Designing a nanobody against an Immunity protein 40 domain-containing protein

This site on an Immunity protein 40 domain-containing protein mixes oily side chains with acidic groups and exposed backbone. A binder has to cover the nonpolar surface while finding partners for any polar atoms it takes out of water.

Target sequence: MIAVLEQLIDKYHHLGIVKAGELLLRPADAISLADELEQMGMLILGVDLWYYIGQEIAEDPGSLDISQGTDVKNNAAIARDFIANKFPSRIAFVSLVWE

Starting nanobody (VHH) sequence: EVQLVESGGGLVQAGGSLRLSCAASGFPSGIPNMYWYRQAPGKQRVVVASIFRYVPPEYSNSVKGRFTISRDNAKNTVYLQMNSLKPEDTAVYYCARVIYRGLGELTHWGQGTQVTVSS

A model of the two together, with the target as the first chain:
Amino acid sequence: MIAVLEQLIDKYHHLGIVKAGELLLRPADAISLADELEQMGMLILGVDLWYYIGQEIAEDPGSLDISQGTDVKNNAAIARDFIANKFPSRIAFVSLVWE
Amino acid sequence: EVQLVESGGGLVQAGGSLRLSCAASGFPSGIPNMYWYRQAPGKQRVVVASIFRYVPPEYSNSVKGRFTISRDNAKNTVYLQMNSLKPEDTAVYYCARVIYRGLGELTHWGQGTQVTVSS
Repeated sequence: MIAVLEQLIDKYHHLGIVKAGELLLRPADAISLADELEQMGMLILGVDLWYYIGQEIAEDPGSLDISQGTDVKNNAAIARDFIANKFPSRIAFVSLVWE
Repeated sequence: EVQLVESGGGLVQAGGSLRLSCAASGFPSGIPNMYWYRQAPGKQRVVVASIFRYVPPEYSNSVKGRFTISRDNAKNTVYLQMNSLKPEDTAVYYCARVIYRGLGELTHWGQGTQVTVSS
């Protein structure tokens, strides 16, 4: 339901930034969002990484693609593990992709 | 490869009923979280109902109590049972899948099925 997701997305918009229609979050906040998405039955499809070039934010090629996964719980666990790993120091934000 | 096909529309008198079907294929996880939208002549598409895996279905105020969304996972099909139809329900009905990256983006919808409610 759009209204329930809108409330959740509004909560996380206050914790991150929007770039090119994507919600960029600090890793800890993205892990929290992944937990809430799992509880709602949303299938996480991937995690993108983002870094600063001067004042600009650009997408890093080191993304996670789990779009072939079929299990809500397992995909969420993989996404959380990916986000929890140490990234290169240049990585400032992550974003989640889900359905 | 992902495909959504709506069916079950038609002409019906006010007060009547129709059952729409949305056959979903090509999704690795089975039926994704799904919406029914409708688009009346000259209007924007609007959500009428949603069905998610772990939360109750939700409905727009205009259809609440009259429409019921359901799924049959064995048939990969989502249904919209429409009762007590009104002329205002006349629209093309679409089932749709949305991908979120923060904001929702409609990524797939079918060709639609016409529902016409005569007074």

Numbering runs sequentially along each chain, not by an antibody scheme. All structures, and every gain or loss in binding, are computed predictions that no measurement has confirmed. Each step changes the parent sequence, meaning the best design so far. Residues belong to the binder unless marked as the target's.

Step 1. Problem: In CDR3, R101 lies against target E22 and V97 and shares a backbone hydrogen bond with target L23. Where does R101->L stand relative to the parent sequence? Solution: Behind it in predicted binding, so R101 stays. The variant cannot be placed reliably. Leucine probably suits this acidic neighbourhood less well than a positive side chain.

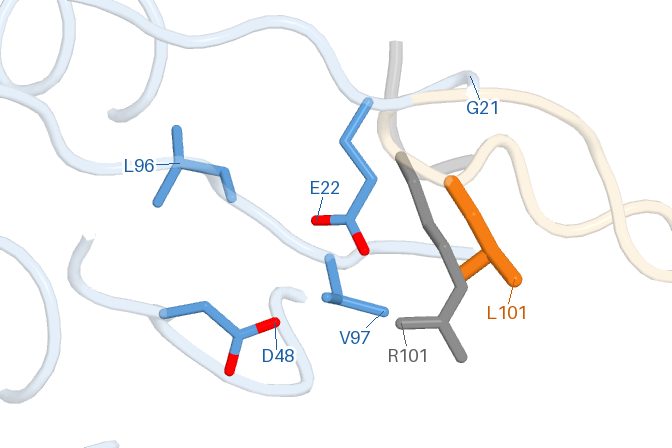
R101->L overlaid on the parent's pose, with the old side chain gray, the new one orange, and target E22, D48 and V97 blue. These views use one predicted model apiece and draw its polar contacts as dashes; some don't hold up in repeat predictions, and the text doesn't count them.

Step 2. Problem: G102 in CDR3 only grazes target I9, L23 and W98. Does G102->K weaken binding? Solution: Yes, it is predicted to, and glycine remains. No dependable bound structure emerges. A long, charged side chain may fit poorly beside these nonpolar residues, or the loop may need glycine's flexibility.

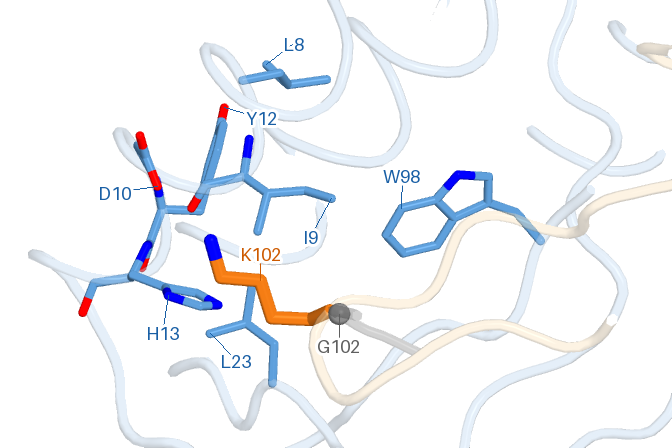
G102->K overlaid on the parent's pose, near target I9, L23 and W98.

Step 3. Problem: Y100 in CDR3 rests on target L5, M42 and W98, pairing backbones with that tryptophan. Is the Y100->L variant a weaker or stronger partner? Solution: Weaker, the prediction suggests, and it is dropped. Its placement is uncertain, but a branched side chain may be a poor substitute for a flat ring here.

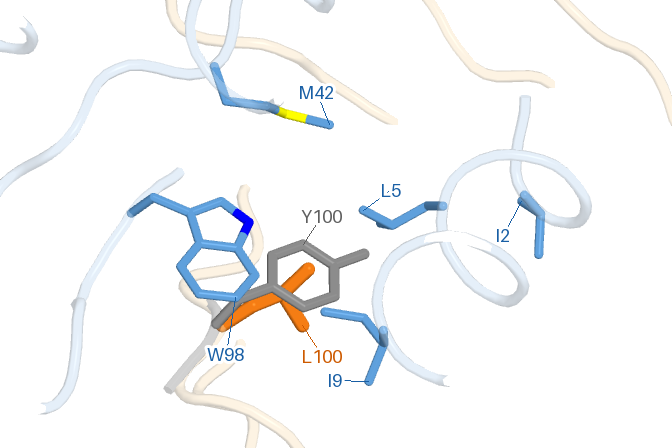
Y100->L with target L5, M42 and W98.

Step 4. Problem: I99 in CDR3 lightly brushes target L45, V97, W98 and E99. Would swapping in I99->R be an upgrade? Solution: No, a predicted downgrade, so I99 stays. No convincing complex forms in the model. Despite the nearby acid, a charge is probably unwelcome among the hydrophobic neighbours.

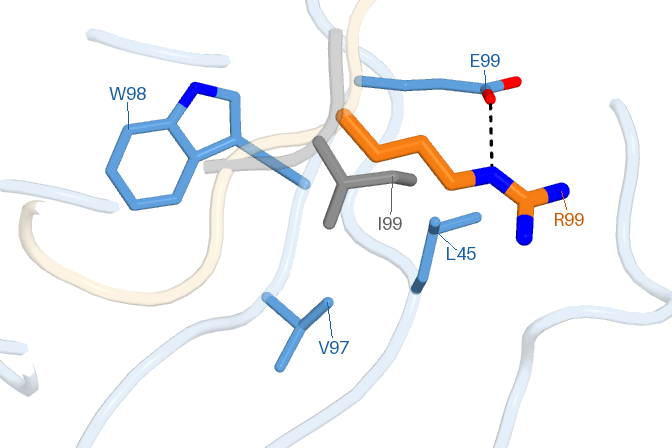
I99->R with target L45, V97, W98 and E99.

Step 5. Problem: Y100 still contacts target L5, M42 and W98. Where does Y100->H stand against the parent sequence? Solution: Ahead in predicted binding, and it is carried forward. Histidine gives up target M42 but retains target L5 and W98, including the backbone bond. L103 now meets target V18, and both L103 and G104 form backbone hydrogen bonds with target G21. A smaller ring may let the rest of CDR3 settle closer.

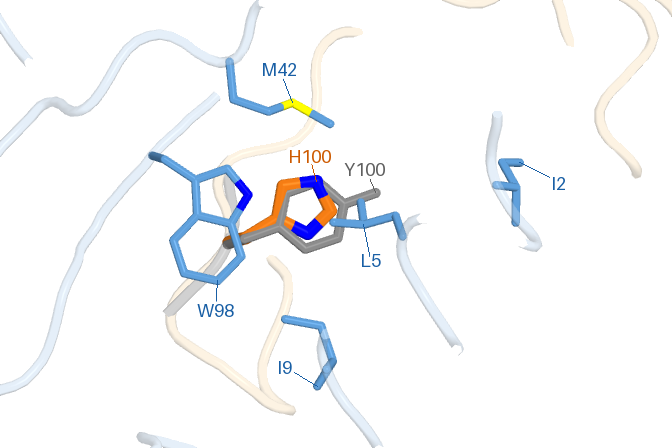
Y100->H with target L5, M42 and W98.

Step 6. Problem: H100 sits against target L5 and W98, bonding to the latter's backbone. Does H100->G weaken binding? Solution: Yes, greatly in the prediction, so histidine stays. The variant has no trustworthy bound position. Removing the ring probably both sacrifices packing and loosens the loop.

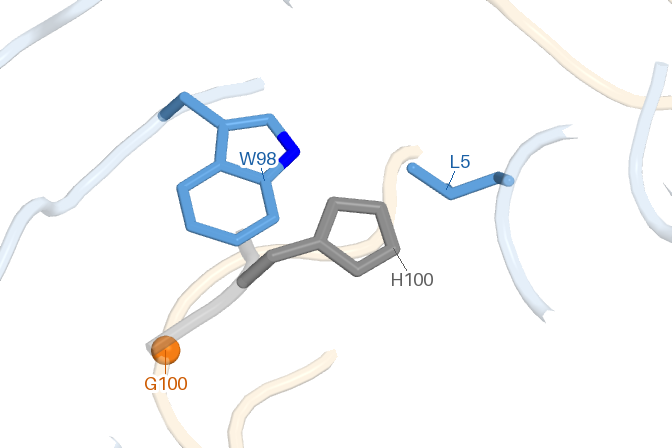
H100->G overlaid on the parent's pose, beside target L5 and W98.

Step 7. Problem: Y54 in CDR2 leans on target G41 and V72. Is the Y54->S variant a weaker or stronger partner? Solution: Stronger, by the prediction, and it becomes the parent sequence. Serine retains only target V72. In CDR1, S29 trades packing on target T70 for a hydrogen bond to the backbone of target Q68, while N33 meets target E99 and bonds to its backbone. Less bulk may allow these neighbouring polar contacts.

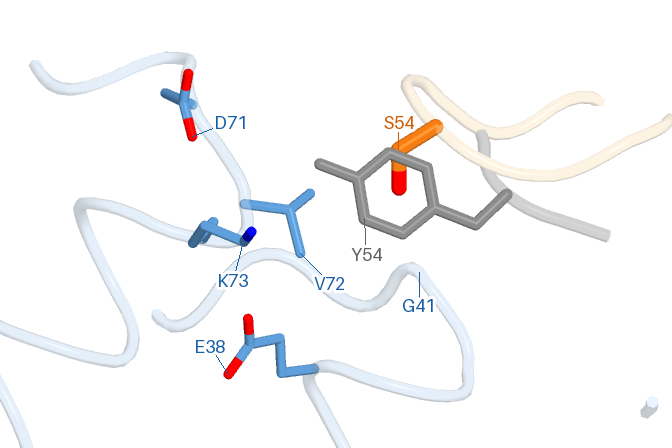
Y54->S with target G41, D71 and V72.

Step 8. Problem: F52 in CDR2 contacts target M1 and M42. Would F52->I be an upgrade? Solution: No, a computed downgrade, and F52 remains. Isoleucine touches target G41 and M42, while V55 shifts from target G41 to M1. R53 loses target L43, and S29 regains target T70. The broad phenyl ring probably fills this space better.

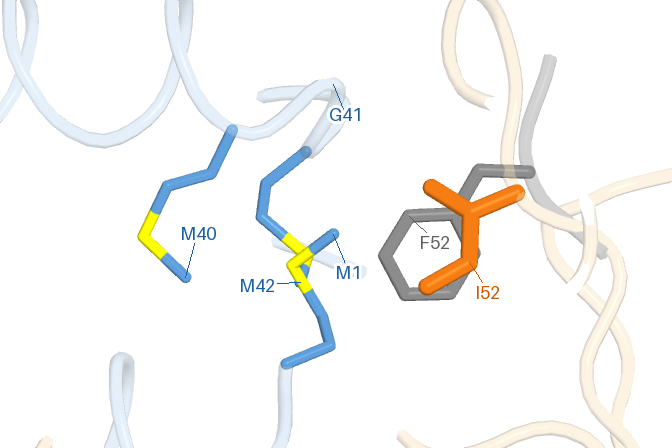
F52->I with target M1, G41 and M42.

Step 9. Problem: G104 in CDR3 makes a backbone hydrogen bond with target G21. Where does G104->N stand relative to the parent sequence? Solution: Ahead, as modelled, and the change is kept. Asparagine instead packs against target G21 and bonds to the backbone of target A20, although R101 loses its backbone bond to target L23. The amide side chain seems well suited to this stretch of exposed backbone.

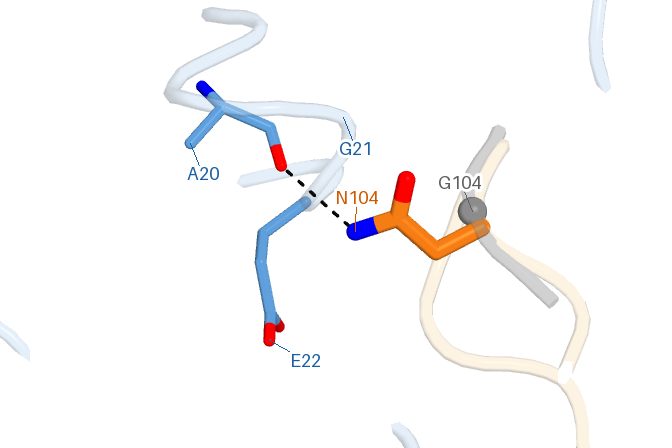
G104->N with target A20, G21 and E22.

Step 10. Problem: V98, near the base of CDR3, scarcely reaches target W98 and E99. Does V98->Y weaken binding? Solution: Yes, the predicted loss is large, so valine stays. Tyrosine engages those residues no better. F52 loses target G41 and L103 loses target I9, while R53 moves from target T70 to V72 and S29 bonds to the backbone of target S67. The added bulk may push the loops out of position.

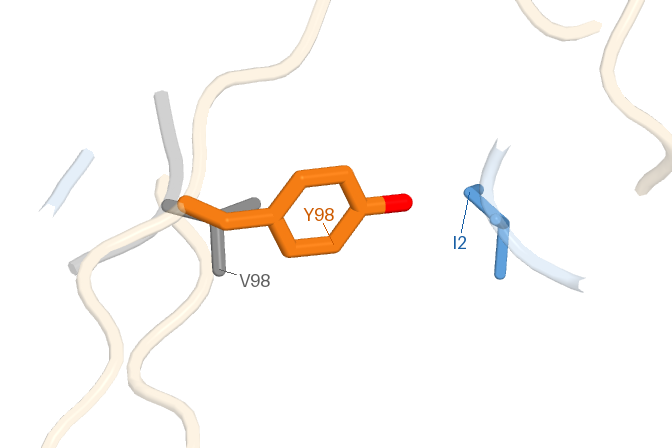
V98->Y with target I2.

Step 11. Problem: H100 lies on target L5 and W98, with a backbone bond to the latter. Is the H100->R variant a weaker or stronger partner? Solution: Weaker, it appears from the model, and H100 is retained. Arginine preserves these contacts. Elsewhere R53 gains target V72, V55 gains target M40 and F52 loses target G41. The contacts do not clearly explain the result, though it fits a preference for a compact ring.

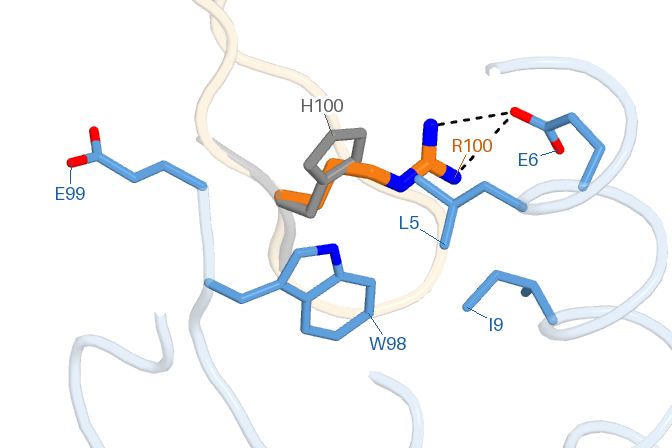
H100->R with target L5, E6 and W98.

Step 12. Problem: R101 lies along target E22 and V97 and now forms a salt bridge with target D48. Would R101->P be an upgrade? Solution: No, a severe predicted downgrade, so arginine stays. No reliable binding arrangement is found. Proline removes the charge and the backbone NH and restricts the loop's shape, any of which could contribute.

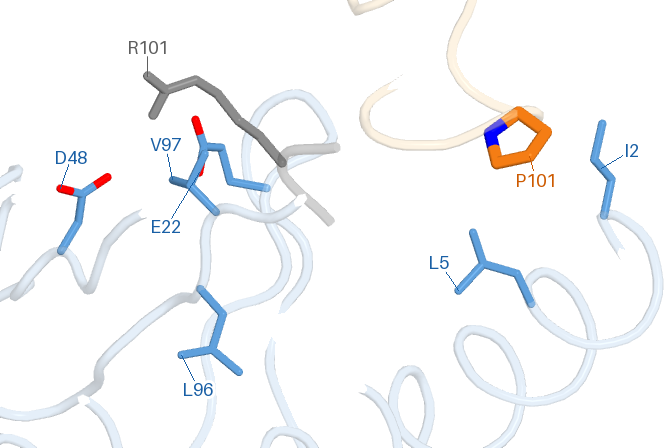
R101->P overlaid on the parent's pose, near target E22, D48 and V97.

Step 13. Problem: Binder V98 makes only glancing contact with target W98 and E99. Where does V98->W stand against the parent sequence? Solution: Far behind in the prediction, and it is discarded. The new tryptophan reaches target I2, and S29, P32 and R53 gain contacts with target S67, E99 and V72 respectively. However, N33 loses its bond to target E99, and F52 leaves target G41 and M42. As with tyrosine, a large ring seems to disturb the surrounding fit.

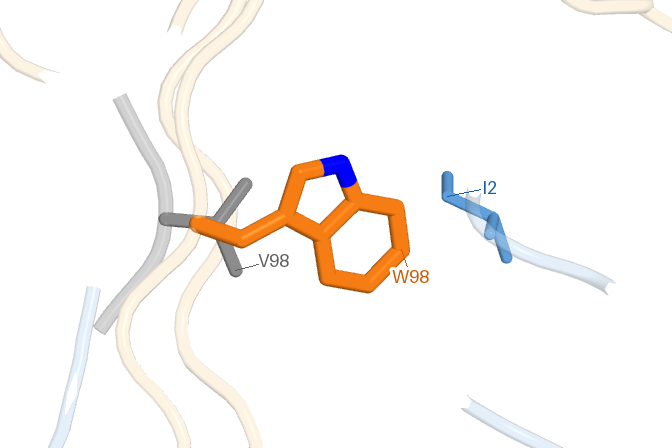
V98->W with target I2.

Step 14. Problem: V55 in CDR2 rests against target G41. Does V55->H weaken binding? Solution: Yes, sharply as computed, so V55 remains. Histidine contacts target M40 and bonds to its backbone, but F52 loses target G41 and S54 loses target V72. The new hydrogen bond probably cannot repay the disrupted packing.

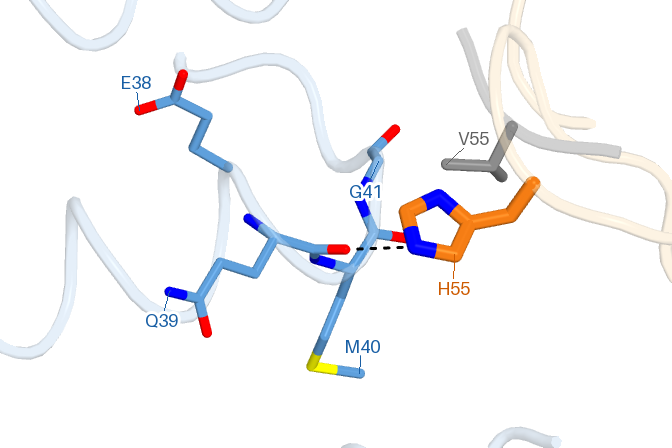
V55->H with target Q39, M40 and G41.

Step 15. Problem: Y35 in CDR1 just skims target M42. Is the Y35->F variant a weaker or stronger partner? Solution: Weaker, according to the prediction, and tyrosine stays. Phenylalanine makes no consistent target contact. The contacts explain little here, though the missing hydroxyl may help support the binder's own surface.

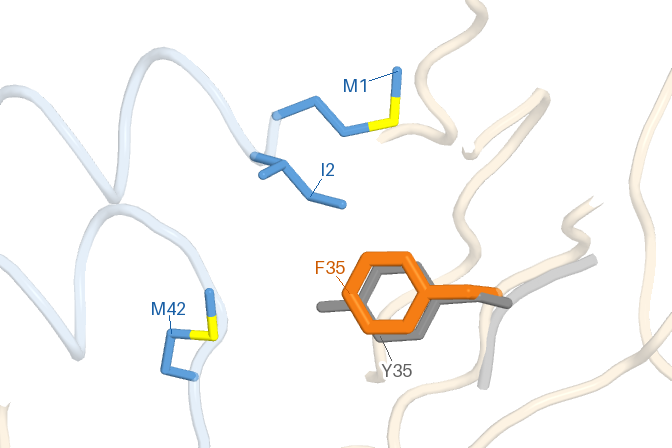
Y35->F with target M1, I2 and M42.

Step 16. Problem: S50 in CDR2 has only faint contact with target M1. Would swapping in S50->Y be an upgrade? Solution: Yes, a predicted upgrade, and it is adopted. Both Y50 and F52 now press on target I2. R53 gains target V72 as S54 releases it, V55 gains target M40, and E58 loses target M1. The ring probably fills spare room beside the target's hydrophobic N-terminal residues.

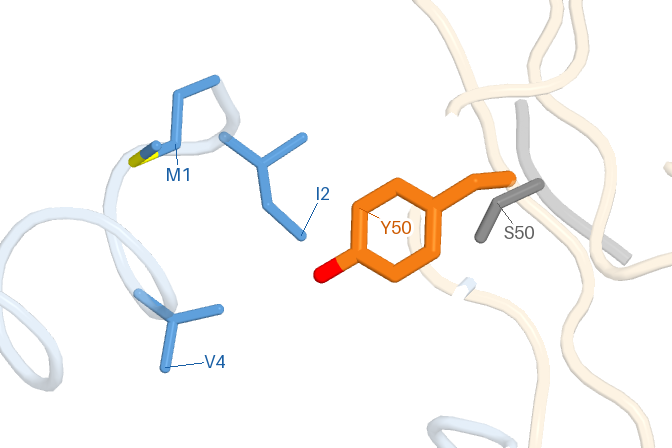
S50->Y with target M1, I2 and V4.

Step 17. Problem: F52 now spans target I2, G41 and M42. Where does F52->L stand relative to the parent sequence? Solution: Behind in modelled binding, so phenylalanine stays. Leucine holds only target M42. Together with the isoleucine result, this suggests that the ring's shape and reach matter beyond hydrophobicity alone.

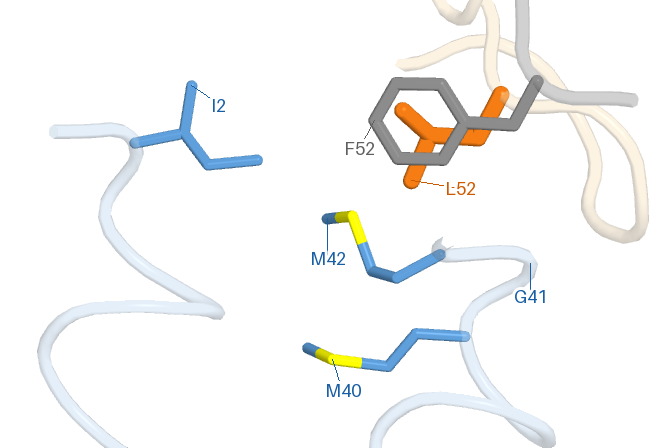
F52->L with target I2, G41 and M42.

The best design overall carries S50->Y/Y54->S/Y100->H/G104->N. It is predicted to bind far better than the starting nanobody, and its interface is modelled with confidence.

Final sequence: EVQLVESGGGLVQAGGSLRLSCAASGFPSGIPNMYWYRQAPGKQRVVVAYIFRSVPPEYSNSVKGRFTISRDNAKNTVYLQMNSLKPEDTAVYYCARVIHRGLNELTHWGQGTQVTVSS

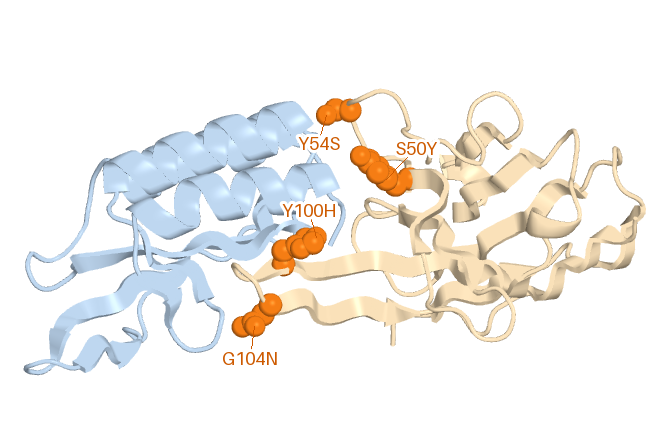
The final complex, with the target pale blue, the binder pale orange and the side chains that differ from the start as orange spheres.

The predictions favor a CDR3 that pairs with exposed target backbone while covering nearby nonpolar side chains. They prefer a compact ring at H100 against target L5 and W98, a positive R101 beside target E22 and D48, and an amide at N104 for the backbone of target A20. Hydrophobic I99 covers target L45, and L103 covers target I9 and V18.

In CDR2 they favor aromatic Y50 and F52 around target I2, a small S54, and a compact, nonpolar V55 beside target M40 and G41. Nearby, Y35 does better with its hydroxyl. N33, R53 and R97 supply polar partners for target E99, though no step tests them.

The predictions argue against large rings at binder position 98, positive charges at 99 or 102, histidine at 55, and loss of the ring at 52 or 100 or of the arginine at 101. They favor a new contact only when it outweighs what is disturbed around it.